# Side-chain edits in a minibinder against a bacterial amidase

The target is a bacterial N-acetylmuramoyl-L-alanine amidase domain-containing protein.

Target sequence: MRPLTHIVLHHSATDATLGMCDPEGAALWAAIERNHQKRWANTVPGYVCDYHFGLGPTGVVFAGQPLAMVAFNCGNARINAVSIAICFLGNFQVARMPAVQYTAGVQLLRSLSAHHVIPPSRLMLHREVPSERTGIPGFTACPGRWFPSAAIRTALQEHGGGGLSRAVMTR

Starting binder: MITKEELELILKVAGIDPKTVKSLEVKETANFTHPLYRNYFLELTILNDKGEEIPLDVLAIFRYDGKDPSKPKEVVVIVTPRK

In silico complex, binder last:
Amino acid sequence: MRPLTHIVLHHSATDATLGMCDPEGAALWAAIERNHQKRWANTVPGYVCDYHFGLGPTGVVFAGQPLAMVAFNCGNARINAVSIAICFLGNFQVARMPAVQYTAGVQLLRSLSAHHVIPPSRLMLHREVPSERTGIPGFTACPGRWFPSAAIRTALQEHGGGGLSRAVMTR
Amino acid sequence: MITKEELELILKVAGIDPKTVKSLEVKETANFTHPLYRNYFLELTILNDKGEEIPLDVLAIFRYDGKDPSKPKEVVVIVTPRK
């Protein structure tokens, strides 16, 4: 298992429900996976997604890239190599996160943080990741100005613990 | 509501040998379902064959391809000790 020391948070920057045709975000997630698989098809066998998990607007967690594999999520190879990437489906540059999505996101983050022993100080927004070329963050607005990063960090700091490992894939 | 088959698969994926489980207490604290994606948040308490109680928090993520609703394409299980 590659060392997992960081979590990087993203948004899809899209309407996750596709105008209420897809309220859980499953169609959007499937499209994200297809696009990322197409991008990497000829260079990385078995590549699934630029994110390890997706989090839909009704609280559904989607499993994407296997944790054993690097997800090319943030434009910094050093951070990509050691991070768990999570994409919250929605456009949080223009809208606030639904409460149910926030709640499920905190539950997922607490589980991952405890399991992998990743302290809240190693939780990063995509826009906080330094550019690999310049060393300067802020080349993206992701995960958006309304993303509830302060609330998430507070919620994670209230719960710590050691973890036993297990994230296992079949089929 | 989590099924017995889904629970047995969670234990297998988590690396918990069913033969070592003398009893299992399950509290489903949340679930989120979609035809192709099922999530369960569980509080498990396992009594093993050594008489030890093992309290666990579990997030289980099931993915289906839509062709066989009884056989998931992928299962991801995240297990942590419960306090």
């Amino acid at each position: 298992m590659r060392p997992l020391t960081h979590i990087v948070l993203h948004h899809s920057a899209t309407d996750a429900t596709l105008g209420m045709c897809d309220p859980e975000g499953a169609a959007l997630w499937a499209a994200i996976e297809r696009n990322h698989q197409k991008r990497w098809a000829n260079t990385v066998p078995g590549y699934v997604c630029d994110y390890h998990f997706g989090l839909g607007p009704t609280g559904v967690v989607f499993a994407g890239q296997p944790l054993a594999m690097v997800a090319f999520n943030c434009g910094n190879a050093r951070i990509n190599a050691v991070s768990i990437a999570i994409c919250f489906l929605g456009n949080f540059q223009v809208a606030r996160m639904p409460a149910v999505q926030y709640t499920a996101g905190v539950q997922l983050l607490r589980s991952l943080s405890a399991h992998h022993v990743i302290p809240p100080s190693r939780l990063m927004l995509h826009r906080e990741v330094p550019s690999e070329r310049t060393g300067i963050p802020g080349f993206t607005a992701c995960p958006g100005r309304w993303f509830p990063s302060a609330a998430i960090r507070t919620a994670l700091q209230e719960h710590g613990g050691g973890g036993l490992s297990r994230a296992v894939m079949t089929r | 509501m989590i099924t017995k088959e889904e629970l047995e698969l969670i234990l297998k994926v988590a690396g918990i040998d069913p033969k070592t489980v003398k009893s299992l207490e399950v509290k489903e604290t949340a679930n989120f379902t979609h035809p192709l994606y099922r999530n369960y948040f569980l509080e498990l308490t396992i009594l093993n064959d050594k008489g030890e109680e093992i309290p666990l928090d579990v997030l289980a993520i099931f993915r289906y391809d839509g062709k066989d609703p009884s056989k998931p394409k992928e299962v991801v299980v995240i297990v942590t000790p419960r306090k």

All structures here are computed, and every verdict on binding is a prediction drawn from a modeled interface, not a measurement.

## I61H

The first trial, I61H in the binder's third strand, is predicted to be severely harmful. The isoleucine rests against target F53 and V61, whereas with histidine no reliable binding arrangement emerges. A polar ring probably suits this hydrophobic patch poorly.

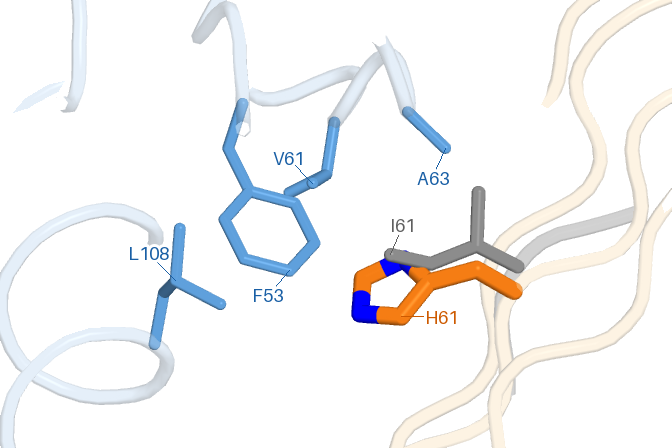
I61H beside target F53, V61, A63 and L108, with the old side chain in gray, the new one in orange and target residues in blue. The close-ups each come from a single predicted structure, whose polar contacts are dashed; the text follows the consensus of the predictions, so the two can differ.

## R63K

R63K is predicted to be harmless, though no improvement, and is not adopted. Lysine preserves arginine's salt bridge to target E33 and its hydrogen bond to the target's A63 backbone, suggesting that either cation serves. The binder shifts: its P81 reaches target S165, while its V13 and E74 leave target V168 and M169, respectively.

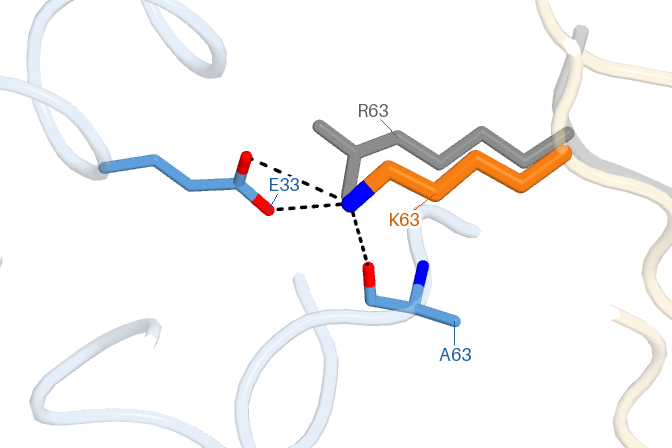
R63K with target E33 and A63.

## I78E

I78E comes out far behind in the prediction. In the fourth strand, isoleucine lies against target F53 and S111; the glutamate variant cannot be placed on the target with confidence. The likely cost is burying a charge beside an aromatic ring.

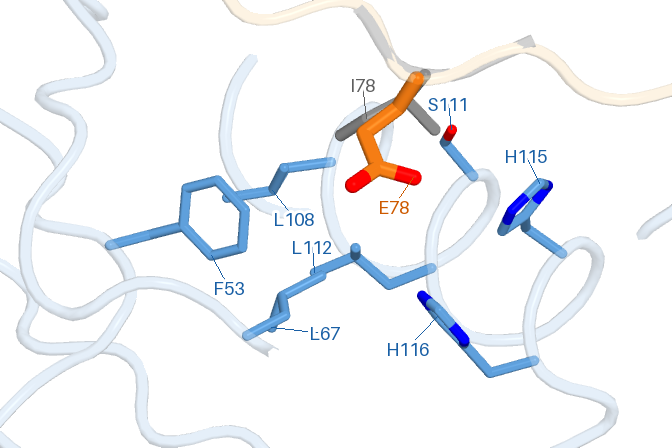
I78E among target residues including F53, S111, L112 and H115.

## F32L

The loop edit F32L comes out level in the prediction and is set aside. Phenylalanine covers target G59 and V60, while leucine reaches only G59. The binder also moves, parting its V13 and E74 from target V168 and M169. The aromatic ring appears dispensable here.

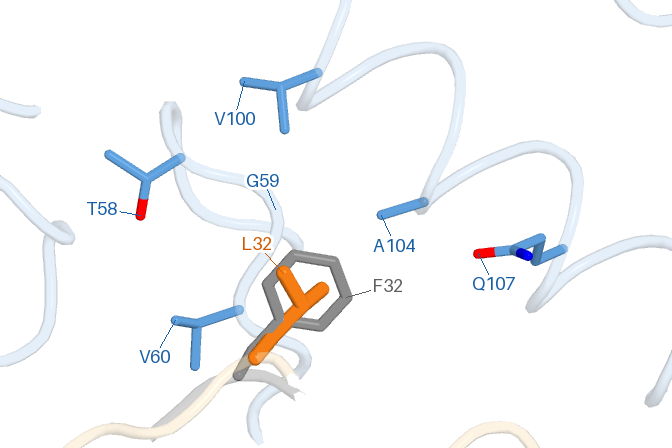
F32L near target G59, V60 and A104.

## I61T

With I61T, the prediction falls far behind the working design. Isoleucine's packing on target F53 and V61 gives way to an uncertain placement of the whole binder. Threonine is also β-branched, but smaller and hydroxylated, so branching alone seems insufficient.

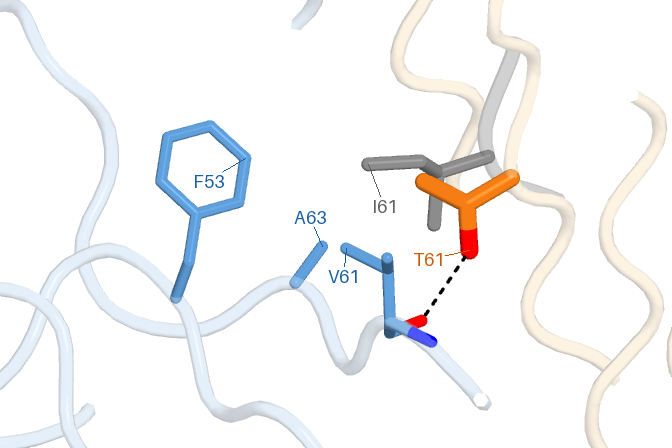
I61T facing target F53, V61 and A63.

## E74Q

E74Q is predicted to be very helpful and enters the working design. The fourth-strand glutamate leans on target M169; after the binder repositions, glutamine only grazes target A63 and G64. Such light contact does not explain so large a gain. Plausibly, a neutral amide that can donate hydrogen bonds suits the nearby target backbone better than a carboxylate.

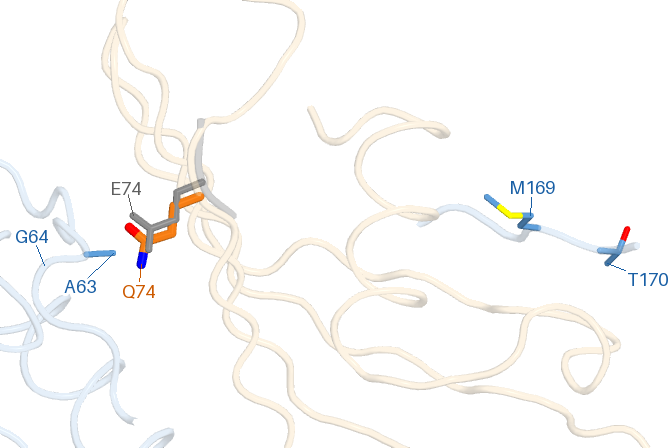
E74Q with target A63, G64 and M169.

## V21W

V21W makes no appreciable difference to the prediction and is not retained. Neither side chain at this loop position holds a lasting contact with the target, so the extra bulk apparently goes unused. A shift brings binder T80 onto target S111 and takes binder F32 off target A104.

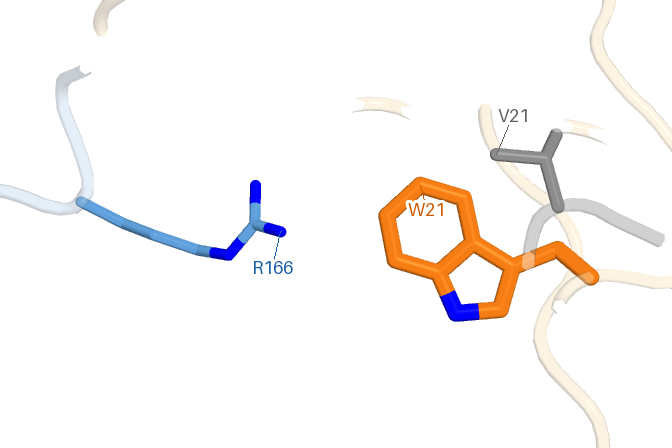
V21W near target R166.

## E43P

Although proline can disrupt a strand, E43P is predicted to be harmless; lacking any advantage, it is left out. Neither residue at this second-strand position steadily engages the target. As the binder resettles, its I61 picks up target A63 and its F32 releases target G59 and A104.

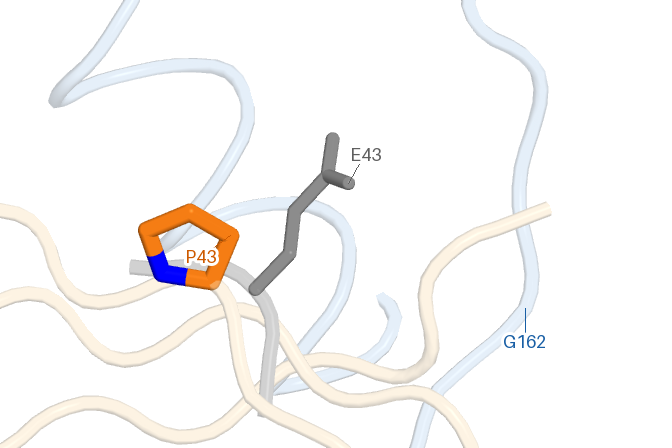
E43P near target G162.

## I61E

I61E is predicted to be strongly harmful. Isoleucine's contacts with target F53 and V61 have no dependable replacement, since the variant finds no convincing fit. Histidine, threonine and glutamate differ in size and shape but are all more polar than isoleucine, which points to a need for a nonpolar side chain.

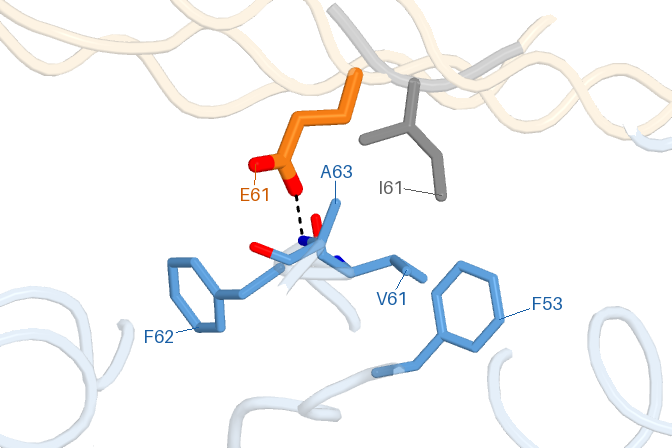
I61E beside target F53, V61, F62 and A63.

## N39F

N39F lands far behind in the prediction. The second-strand asparagine both touches target V61 and hydrogen-bonds to its backbone, while the phenylalanine variant yields no trustworthy complex. The ring cannot make that bond and may also crowd the site; this trial does not separate the two effects.

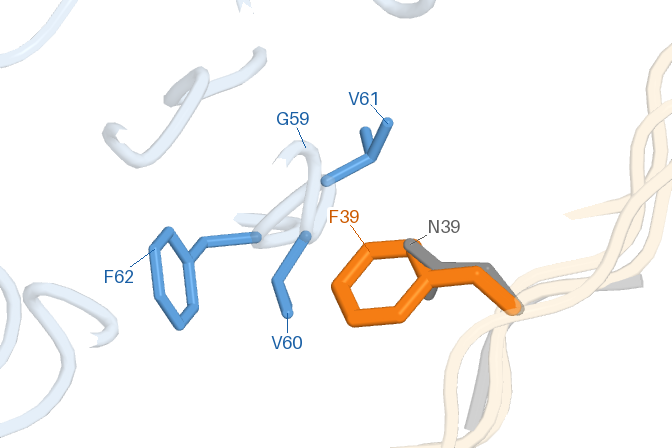
N39F, with the variant overlaid on the earlier design's pose, beside target G59, V60, V61 and F62.

## P35D

The prediction for P35D is that it is harmful. Neither loop residue keeps steady contact with the target, but the binder shifts and its F32 loses target A104. Proline may hold the loop in a useful shape, or aspartate may be repelled by nearby target E24.

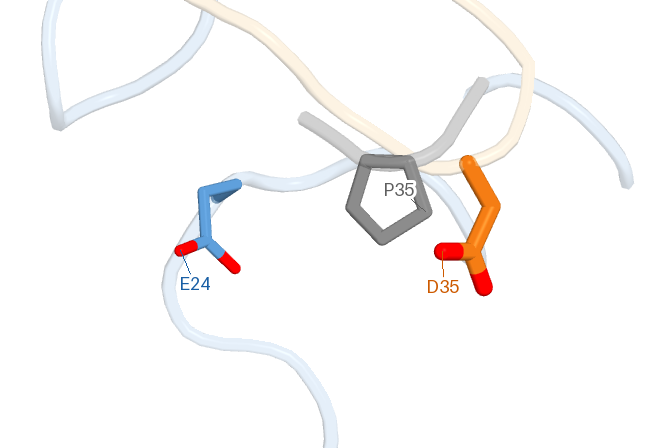
P35D near target E24.

## V26A

V26A, in the binder's first strand, comes out behind in the prediction. Neither valine nor alanine maintains a target contact, so the interface offers no explanation. Valine's greater preference for strands may help support the binder's own fold.

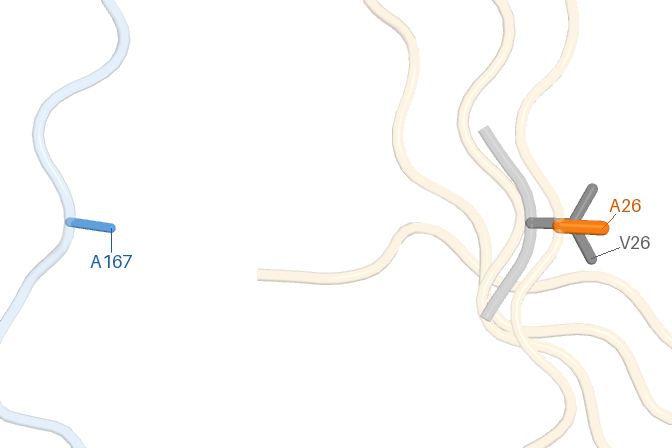
V26A near target A167.

## L59F

L59F comes out ahead in the prediction and joins E74Q in the working design. The third-strand leucine meets target L108, whereas phenylalanine spans both L108 and V61. The binder adjusts, also bringing its I61 against target A63. The larger ring seems to fill this hydrophobic surface more completely.

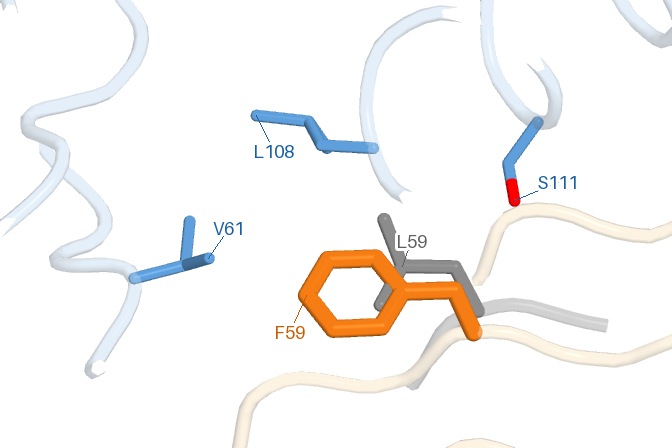
L59F with target V61, L108 and S111.

## R63K on the E74Q/L59F background

On this background, R63K is again predicted to be harmless without helping, and arginine stays. Both side chains pair with target E33 and hydrogen-bond to the target's A63 backbone. Binder Y37 gains contact with target A26 and W29, and binder Q74 with target A63, but these additions bring no clear predicted benefit.

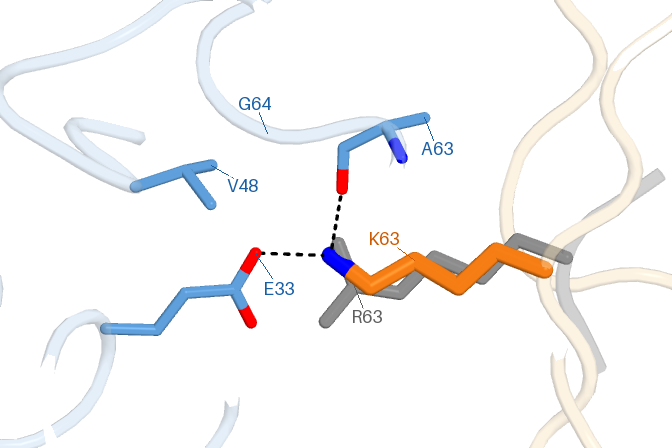
R63K with target E33, V48, A63 and G64.

## A30V

A30V ends up even with the working design in the prediction and is dropped. The loop alanine brushes target Q107, while valine has no persistent partner. A shift places binder Y37 against target W29. Position 30 appears peripheral to the interface.

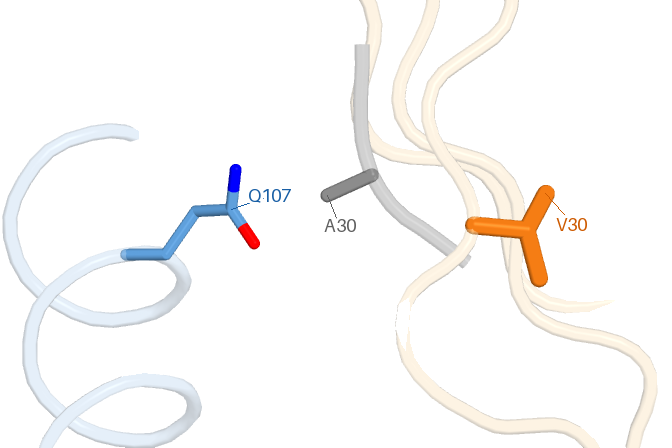
A30V near target Q107.

## T80S

T80S is predicted to be helpful and is carried forward. The fourth-strand threonine sits against target A114; serine only skims target S111, A114 and M169, while binder Q74 settles against target A63. Removing a methyl group may let the strand seat more comfortably, though the contacts do not establish this.

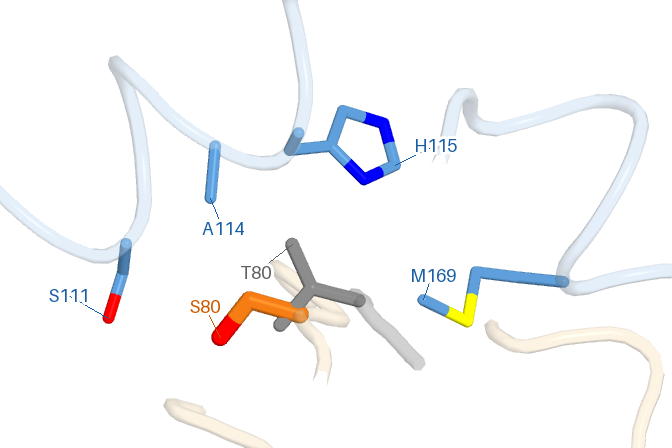
T80S among target S111, A114, H115 and M169.

## N31K

N31K is predicted to be harmful, leaving the working design unchanged. Neither side chain has a stable target partner, and the contacts leave the loss unexplained. An effect on the binder's loop conformation is possible.

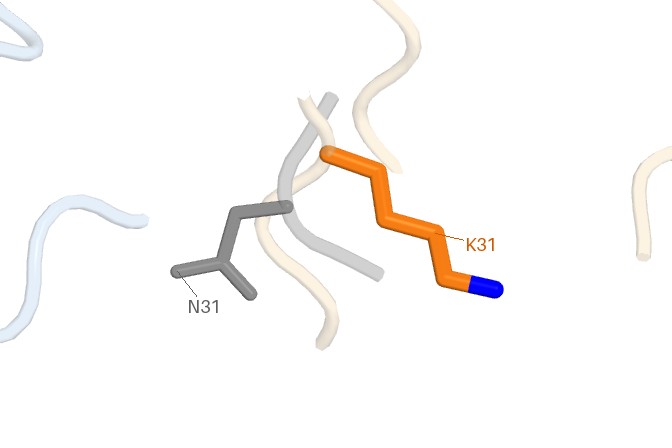
N31K, with the old binder overlaid on the new pose and no target residue close enough to be drawn.

## The resulting design

The best design combines E74Q, L59F and T80S. It comes out far ahead of the starting binder in the prediction, with a confidently modeled interface.

Final binder: MITKEELELILKVAGIDPKTVKSLEVKETANFTHPLYRNYFLELTILNDKGEEIPLDVFAIFRYDGKDPSKPKQVVVIVSPRK

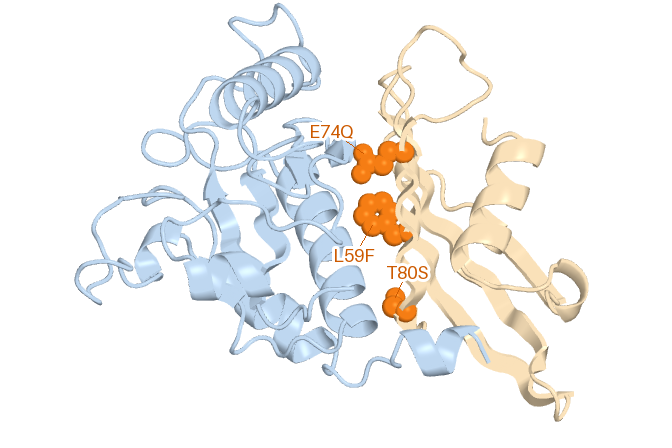
The final complex, with the target in pale blue, the binder in pale orange and side chains that differ from the start as orange spheres.

## What the target asks of a binder

The predictions favor a hydrophobic center. Binder I61 covers target F53, V61 and A63, and binder F59 bridges target V61 and L108, where an aromatic ring is preferred to leucine. Binder I78, which ends up against target S111, L112 and H115, likewise appears to need a nonpolar side chain. Binder Y37 on target W29 and F62, and binder V76 on target F53, extend the packing, although neither was varied.

Around this center, the predictions favor well-placed polar groups. Binder N39 offers a compact amide to the target's V61 backbone, and binder Q74, neutral rather than acidic, hydrogen-bonds to the target's G64 backbone in the final model. Binder position 63 pairs with target E33 about equally well as arginine or lysine. At binder position 80, serine is preferred to threonine.

The predictions argue most strongly against polar or charged residues at binder position 61, glutamate at 78 and phenylalanine at 39. The edits tried at binder positions 21, 30, 32 and 43 are tolerated without benefit. Lack of contact does not make a position free, however: the predictions favor keeping binder V26, N31 and P35, none of which steadily touches the target.